Shaping a nanobody against Deinococcus VapC

An arginine projects from a loop of the ribonuclease VapC from Deinococcus, offering a positive charge, hydrogen bond donors and a long flank to lean against. Nearby lie an aspartate, a glycine and helices with exposed hydrophobic side chains. What should a nanobody bring to such a surface? All structures and binding outcomes here are computed, not measured.

The target sequence: MIRLLLDTDTISLAVRGEGAVRRHLAATPLTELAVSSVTLMELEFGLSLKPARRAAVEAALSLWLPQVTVLDYGPQDALITAHIRVALRQQGQPTQPYDLLNAGMALARGLMLVTHNTREYERVDGLRLADWMGDTI

The starting nanobody: QVQLVESGGGLVQAGGSLRLSCAASGSISSYYLVGWYRQAPGKQRELVAAILKSGSLIYADSVKGRFTLSRDNAKNTVYLQMNSLKPEDTAVYYCNVNNRYDYWGQGTQVTVSS

Predicted starting complex, target first:
Amino acid sequence: MIRLLLDTDTISLAVRGEGAVRRHLAATPLTELAVSSVTLMELEFGLSLKPARRAAVEAALSLWLPQVTVLDYGPQDALITAHIRVALRQQGQPTQPYDLLNAGMALARGLMLVTHNTREYERVDGLRLADWMGDTI
Amino acid sequence: QVQLVESGGGLVQAGGSLRLSCAASGSISSYYLVGWYRQAPGKQRELVAAILKSGSLIYADSVKGRFTLSRDNAKNTVYLQMNSLKPEDTAVYYCNVNNRYDYWGQGTQVTVSS
Repeated sequence: MIRLLLDTDTISLAVRGEGAVRRHLAATPLTELAVSSVTLMELEFGLSLKPARRAAVEAALSLWLPQVTVLDYGPQDALITAHIRVALRQQGQPTQPYDLLNAGMALARGLMLVTHNTREYERVDGLRLADWMGDTI
Repeated sequence: QVQLVESGGGLVQAGGSLRLSCAASGSISSYYLVGWYRQAPGKQRELVAAILKSGSLIYADSVKGRFTLSRDNAKNTVYLQMNSLKPEDTAVYYCNVNNRYDYWGQGTQVTVSS
């Protein structure tokens, strides 16, 4: 069963070998991992801006990313994202739009969002978070 | 440590009703989310209804007006009243409690025949 949704920053940290991210990745069955189509868009955008890095980044990702499930951002994810956005606005704490897309998917599907940007996401009521930079499971 | 036991699933004709129960072995009063998810064959798990820490209720649009989430804190139990059931509601329904640890029930099958 898919359990964890990886964001773009976590994937970038894995490529660079930062913190505990590679140890968590190695310790986690790939069948439990997913990335969203939104994260794929963000990855491709980043590689298109810095094309000299593409070969190295794609080589590093080819070791594991093709085995990770890609989740299409769908209508149910969008409706939950809208709920989150309204709740944050009513609290006076609006968040960047792209950050909320993965938060909405994680809540809608009962996934844990793996991110280093925990400060932005801790305000989202009901959202499950993990940060793979630290060794804490 | 919280263990969750679902009950109340079964086979029902379209238009019928079922009431799901989720009994927790420990307190559910300090939670970030308490509610129900479902997974139909070949589909990803989706939220059905939840009570969030803020007290906000969330319902999937597909169930609004037909399903009602409630809880009895004295019994540490969460209920999902499902009315006007449709074949599209056929799924395994999972109780979920999230307080510091993510607790899931075993799931209860709901089958709605046309």

Numbering runs sequentially along each chain, with no antibody scheme. The arginine is the target's Arg128, and its loop includes Asp125 and Gly126. The nanobody's three variable loops, CDR1 to CDR3, gather around this stretch, while its framework meets the target from Leu107 to Gly110. Substitutions are always in the binder. Each mutant is built on and compared with the current lead, initially the starting nanobody.

1. Ile58 in CDR2 rests against the target's His83, and Asp102 in CDR3 lies along Arg128 and forms a salt bridge with it. What verdict describes the binding consequence of Ile58→Leu/Asp102→Gly? Prediction: Decline, and a large one. The mutant cannot be placed reliably on the target. Removing the charged partner of Arg128 is a plausible cause, but either substitution could contribute.

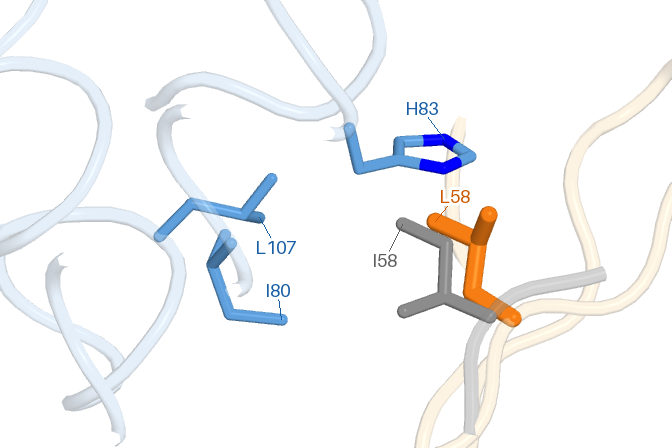
Ile58→Leu, laid onto the earlier design's pose, with the old side chain in gray, the new in orange and the target's Ile80, His83 and Leu107 in blue. Each close-up shows one of several predicted models, with close polar atoms joined by dashes; some don't hold up in repeat predictions, and the text doesn't count them.

2. Ser54 in CDR2 hydrogen bonds to the target's Asp125 through backbone and side chain, while Asn98 in CDR3 only grazes Gly126 and Arg128. Does Ser54→Asp/Asn98→Ser make the nanobody a weaker binder? Prediction: Yes, weaker. No dependable binding geometry emerges. An aspartate beside Asp125 may be repelled by it, though the two substitutions are not separated here.

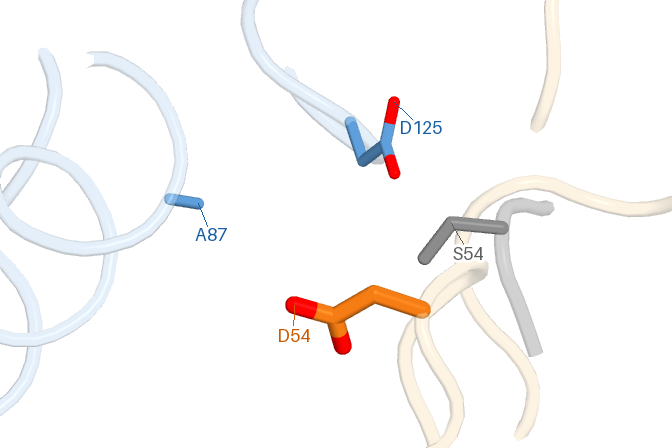
Ser54→Asp, with the target's Ala87 and Asp125.

3. Leu52 in CDR2 leans on the target's Asp125, and Asn96 in CDR3 hydrogen bonds to Arg128. Would Leu52→Arg/Asn96→Gly be preferred over the current lead for engaging the target? Prediction: No, the lead binds far better. The mutant's position is uncertain. Glycine has no side chain to offer Arg128, and arginine brings charge where a hydrophobic residue sat; either might be costly.

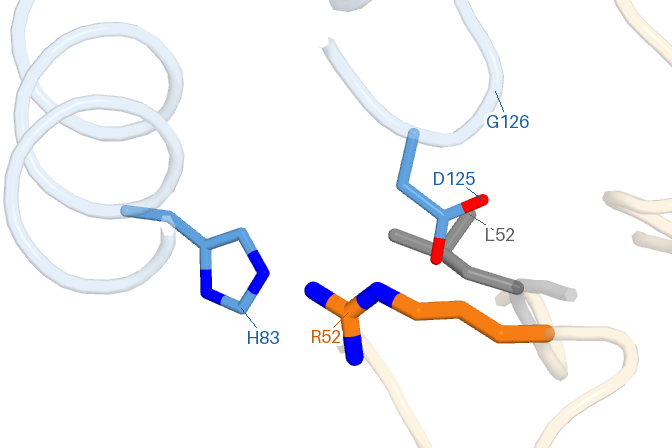
Leu52→Arg, laid onto the earlier design's pose, with the target's His83, Asp125 and Gly126.

4. Leu33 in CDR1 sits against the target's Gly126. Will Leu33→Phe let the binder engage the target more strongly? Prediction: Yes, more strongly. Phe33 keeps the Gly126 contact and also reaches Leu107, although Ser54 loses hydrogen bonding to Asp125. Glycine leaves the backbone exposed, and a broad ring probably covers both that surface and the neighboring leucine better. This mutant becomes the current lead.

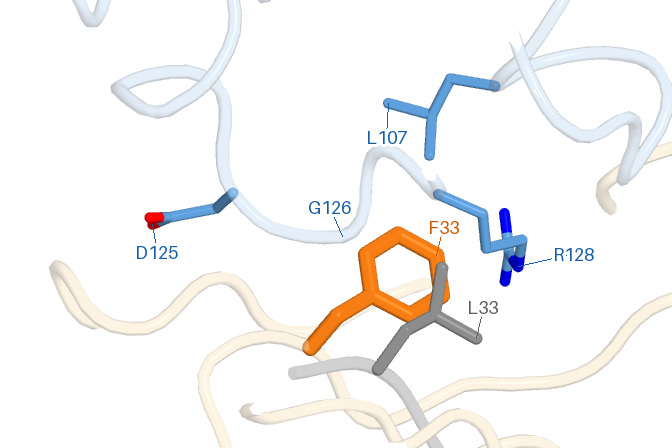
Leu33→Phe, with the target's Leu107, Asp125, Gly126 and Arg128.

5. Lys53 in CDR2 makes a backbone hydrogen bond to the target's Asp125. Is the effect of Lys53→His on affinity positive, negative or null? Prediction: Negative. The backbone bond survives, so the contacts do not explain the drop. Perhaps a short, mostly neutral ring suits the surroundings of an aspartate less well than a long, positive side chain.

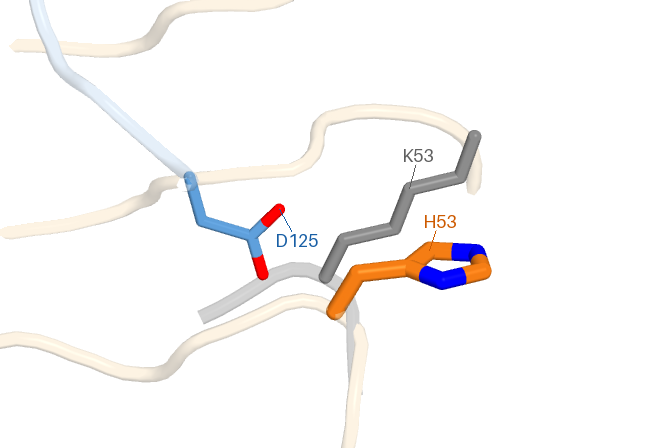
Lys53→His, with the target's Asp125.

6. Tyr32 in CDR1 brushes the target's Asp125 and Gly126, and Ser54 now only skims Asp125. What does Tyr32→Leu/Ser54→Asn do to binding? Prediction: Decline. Leu32 makes no lasting contact, and Asn54 comes only lightly against Gln90 and Asp125. Such marginal contacts say little about the cause, or about which substitution is responsible.

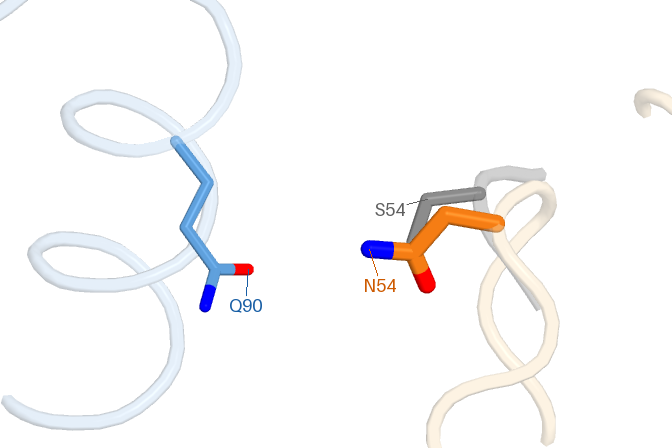
Ser54→Asn, with the target's Gln90.

7. Leu52 still contacts the target's Asp125, and Ile58 contacts His83. Does Leu52→Phe/Ile58→Val weaken binding? Prediction: Yes, it does. Phe52 trades Asp125 for His83 and Leu107, and Val58 meets Leu79, Ile80 and His83. Elsewhere, the binder's Gln44 engages the target's Ile2 and its Arg100 forms a salt bridge with Glu122, while Asp102 stops lying along Arg128. These scattered changes suggest that the whole nanobody shifts, and that new contacts need not mean a better fit.

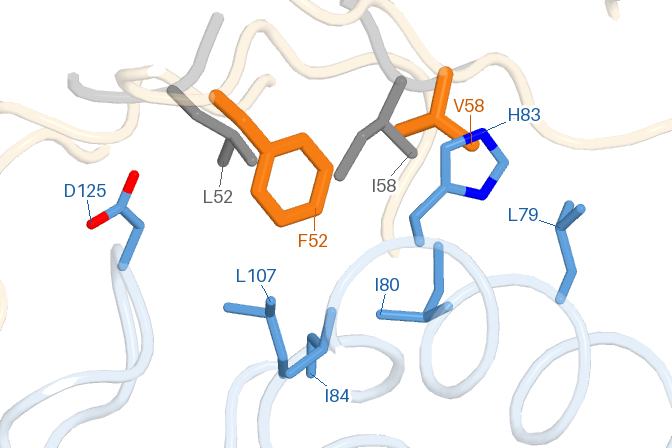
Leu52→Phe/Ile58→Val, with the target's Leu79, Ile80, His83, Ile84, Leu107 and Asp125.

8. Return to Lys53 and its backbone hydrogen bond to the target's Asp125. Would Lys53→Arg be preferred over the current lead? Prediction: Yes, it binds better. Arg53 lies against Asp125 in place of that bond, and Leu52 loses its contact there. No salt bridge appears, but arginine may help by keeping a positive charge near the aspartate while offering a broader surface. Arg53 is carried forward.

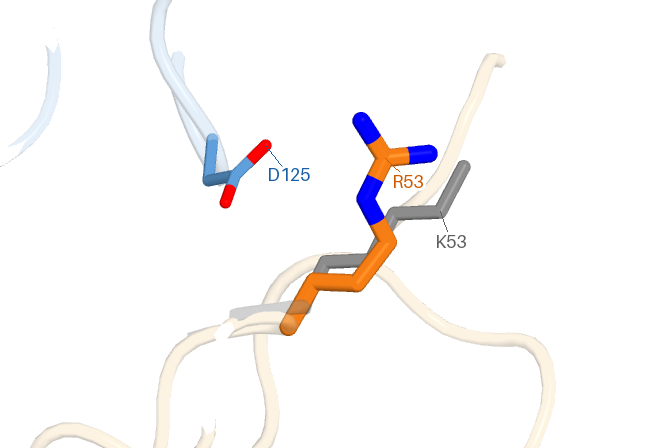
Lys53→Arg, with the target's Asp125.

9. In this lead, Tyr32 rests on the target's Asp125, and Asp102 keeps its contact and salt bridge with Arg128. Will Tyr32→Phe/Asp102→Asn strengthen engagement? Prediction: No, it is much weaker. The complex cannot be modelled with confidence. Asparagine has nearly the shape of aspartate without the charge, which makes the salt bridge a suspect, but the loss of tyrosine's hydroxyl could also matter.

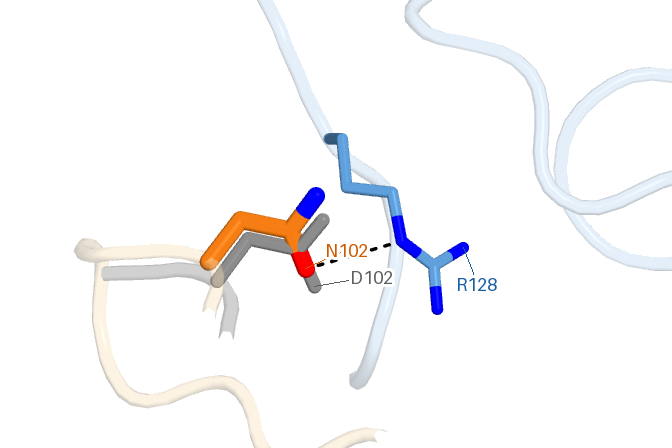
Asp102→Asn, with the target's Arg128.

10. Now take Asp102, the salt bridge partner of the target's Arg128, by itself. Is the effect of Asp102→Ser on affinity positive, negative or null? Prediction: Negative, strongly so. No trustworthy placement is found. With only one substitution, the loss belongs to this position: in this lead, a small neutral hydroxyl apparently cannot stand in for the carboxylate.

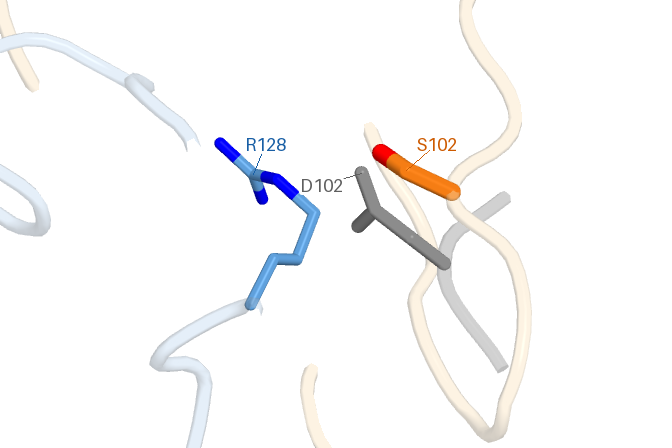
Asp102→Ser, with the target's Arg128.

11. Alanine puts a methyl group where Asp102 pairs with the target's Arg128. Which word sums up the binding consequence of Asp102→Ala? Prediction: Decline, a steep one. Again the nanobody has no well-defined position. Alanine's side chain offers neither charge nor hydrogen bonding, supporting the inference that this lead depends on its grip on Arg128.

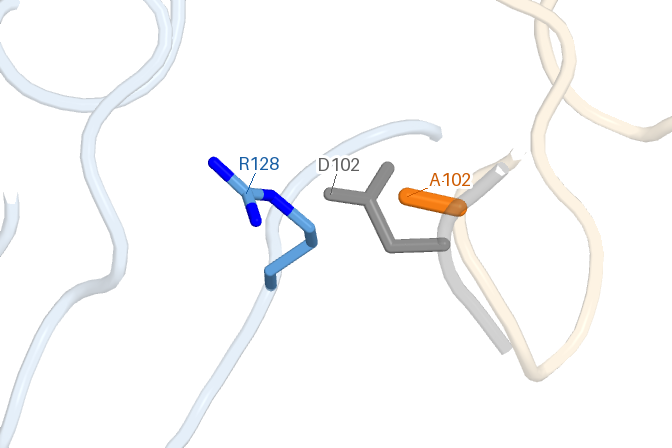
Asp102→Ala, with the target's Arg128.

12. Arg53 lies against the target's Asp125. Does Arg53→Tyr make this a weaker binder? Prediction: Yes, far weaker. The mutant's arrangement on the target is unresolved. Both rings tried here, histidine and tyrosine, fall short of a long, flexible, positive residue, although charge and shape cannot be told apart as causes.

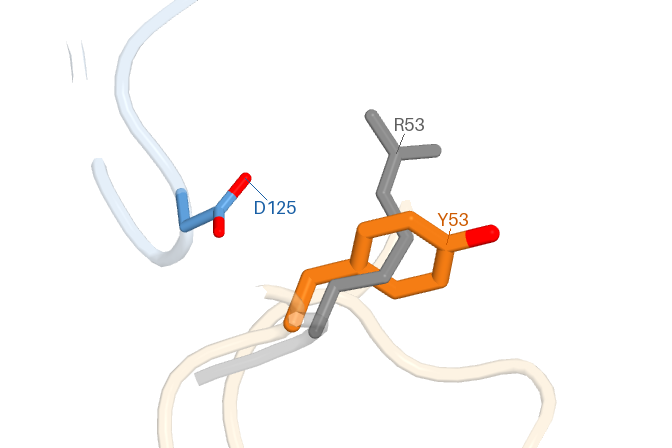
Arg53→Tyr, with the target's Asp125.

13. Tyr32 contacts the target's Asp125, whereas Tyr101 in CDR3 has no persistent partner on the target. Would Tyr32→Ser/Tyr101→Asp be preferred over the current lead? Prediction: Yes, it binds better. Ser32 keeps the Asp125 contact, Asp101 stays clear of the target, and Arg53 gains a backbone hydrogen bond to Asp125. A smaller residue 32 may let the loops settle closer, or Asp101 may act indirectly through charge or loop shape. Both pass into the new lead.

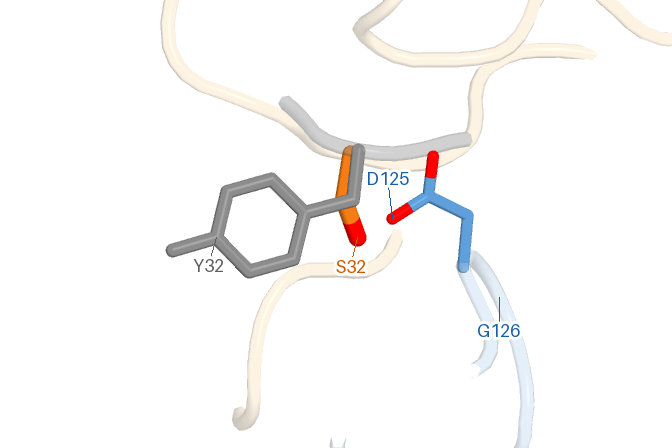
Tyr32→Ser, with the target's Asp125 and Gly126.

14. With Ser32 and Asp101 in place, Asp102 still lies along the target's Arg128 and forms its salt bridge. Will Asp102→Ser let this binder engage the target more strongly? Prediction: No, less strongly. The loss is milder than before, however. Ser102 stays against Arg128 and hydrogen bonds to it, while Phe33 loses a contact with Asp125. The newer lead seems better able to stay in place without the salt bridge.

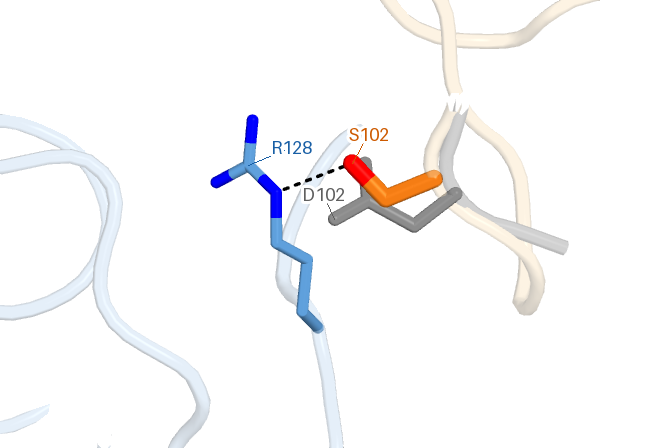
Asp102→Ser, with the target's Arg128.

15. In the current lead, Leu52 touches the target's Asp125, Asn98 rests on Gly126, and Asp102 pairs with Arg128. Is the effect of Leu52→Phe/Asn98→Ser/Asp102→Ser on affinity positive, negative or null? Prediction: Positive. Phe52 spans His83, Leu107 and Asp125. Ser98 keeps Gly126, and both new serines hydrogen bond to Arg128. The binder's Ser32 now bonds to the Gly126 backbone, Ile58 reaches Ile80 and Trp104 meets Gly110, while Phe33's contact and Arg53's backbone bond with Asp125 disappear. Since Ser102 alone lowers this lead's predicted binding, the gain presumably needs Phe52, Ser98 or both. Each substitution has appeared in a losing mutant, so context evidently matters. All three are kept.

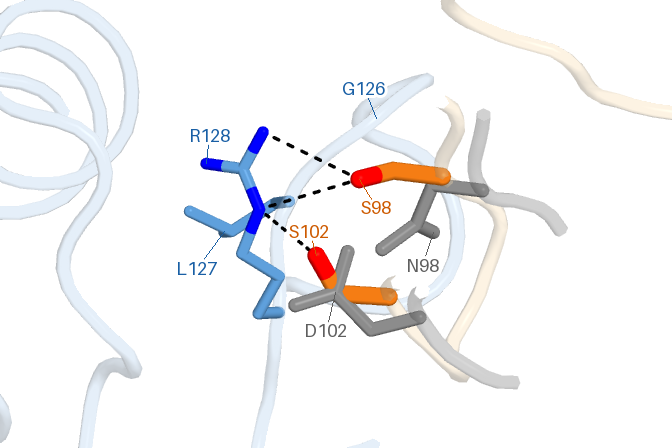
Asn98→Ser/Asp102→Ser, with the target's Gly126, Leu127 and Arg128.

16. Asn99 in CDR3 just skirts the target's Gly126 and Leu127, and Ser102 lies against Arg128 and hydrogen bonds to it. What is the verdict on binding for Asn99→Phe/Ser102→Glu? Prediction: Decline, and a sharp one. Glu102 forms a salt bridge with Arg128, but Phe99 finds no stable contact. The binder also loses the hydrogen bonds from Tyr37 to Arg128 and from Ser32 to the Gly126 backbone. Either larger side chain might disturb the fit; a salt bridge is no guarantee.

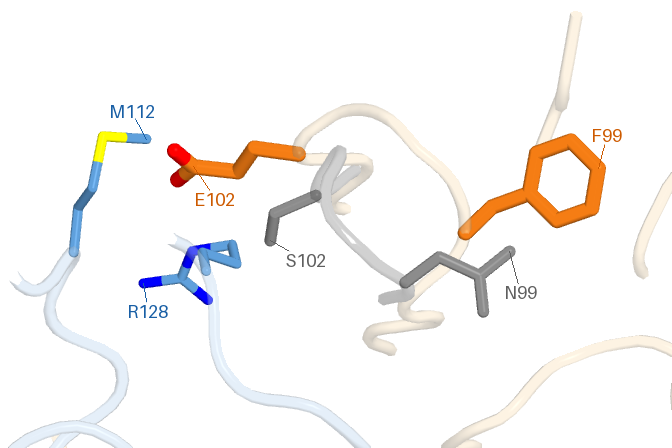
Asn99→Phe/Ser102→Glu, with the target's Met112 and Arg128.

17. Ser29, Ser30 and Tyr31 in CDR1 make no sustained contact with the target. Does Ser29→Ala/Ser30→Gly/Tyr31→Phe make the nanobody a weaker binder? Prediction: No, binding is about unchanged. The replacements also stay off the target, which probably explains the tolerance. The current lead stands.

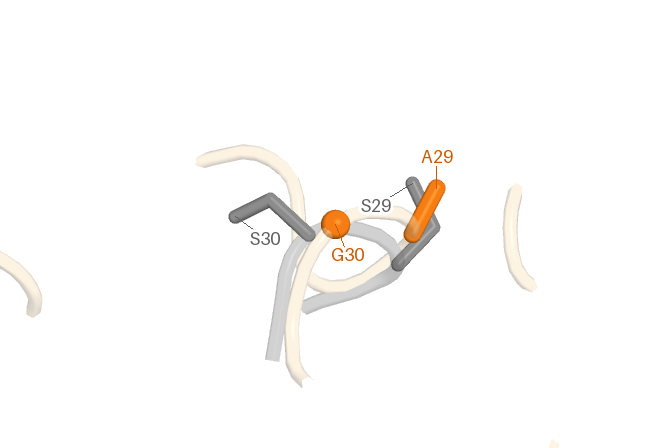
Ser29→Ala/Ser30→Gly, with no target residue close enough to be drawn.

18. Ser98 rests on the target's Gly126 and hydrogen bonds to Arg128. Would Ser98→Ile be preferred over the current lead? Prediction: No, the lead binds better. Ile98 touches both target residues, but the hydrogen bond to Arg128 is gone, as is Ser32's bond to the Gly126 backbone. This spot appears to suit a small hydroxyl better than a branched hydrocarbon.

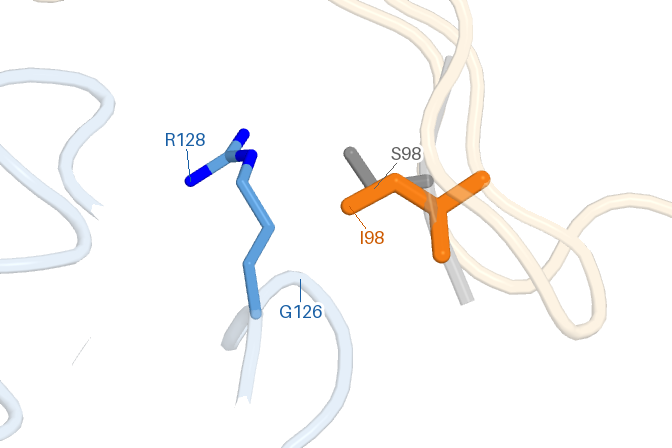
Ser98→Ile, with the target's Gly126 and Arg128.

The best design is therefore mutant 15, which differs from the start by Tyr32→Ser/Leu33→Phe/Leu52→Phe/Lys53→Arg/Asn98→Ser/Tyr101→Asp/Asp102→Ser. It is predicted to bind far better than the starting nanobody, with moderate confidence in the modelled interface.

Its sequence: QVQLVESGGGLVQAGGSLRLSCAASGSISSYSFVGWYRQAPGKQRELVAAIFRSGSLIYADSVKGRFTLSRDNAKNTVYLQMNSLKPEDTAVYYCNVSNRDSYWGQGTQVTVSS

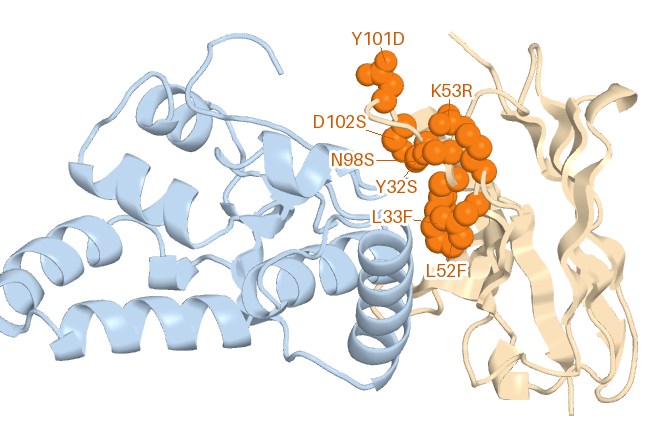
The whole final complex, with the target in pale blue, the binder in pale orange and the side chains that differ from the start as orange spheres.

So what does this target want from a binder? The predictions favor surrounding its Arg128 with hydrogen bond partners, here the binder's Tyr37, Asn96, Ser98 and Ser102. Aspartate is favored at 102 in the earlier leads, and serine comes out ahead only in company with Phe52 and Ser98.

They also favor an aromatic ring at binder position 33, covering the target's Leu107 and Gly126. In the best combination, Phe52 reaches His83, Leu107 and Asp125, Ile58 meets Ile80 and His83, and the small Ser32 bonds to the Gly126 backbone. Arginine is the preferred residue at 53, though it has no clear contact in the final model. The framework, never varied, completes the interface: Tyr37 and Leu47 bond to the backbones of the target's Leu107 and Ala108, Gln44 bonds to Arg109, and Trp104 covers Gly110.

The predictions argue against histidine or tyrosine at 53, isoleucine at 98, and removing Asp102 without other support. They suggest little to gain from conservative substitutions at positions 29 to 31. Above all, they favor keeping the hydrogen bonds around the target's Gly126 and Arg128 together, even over a new salt bridge.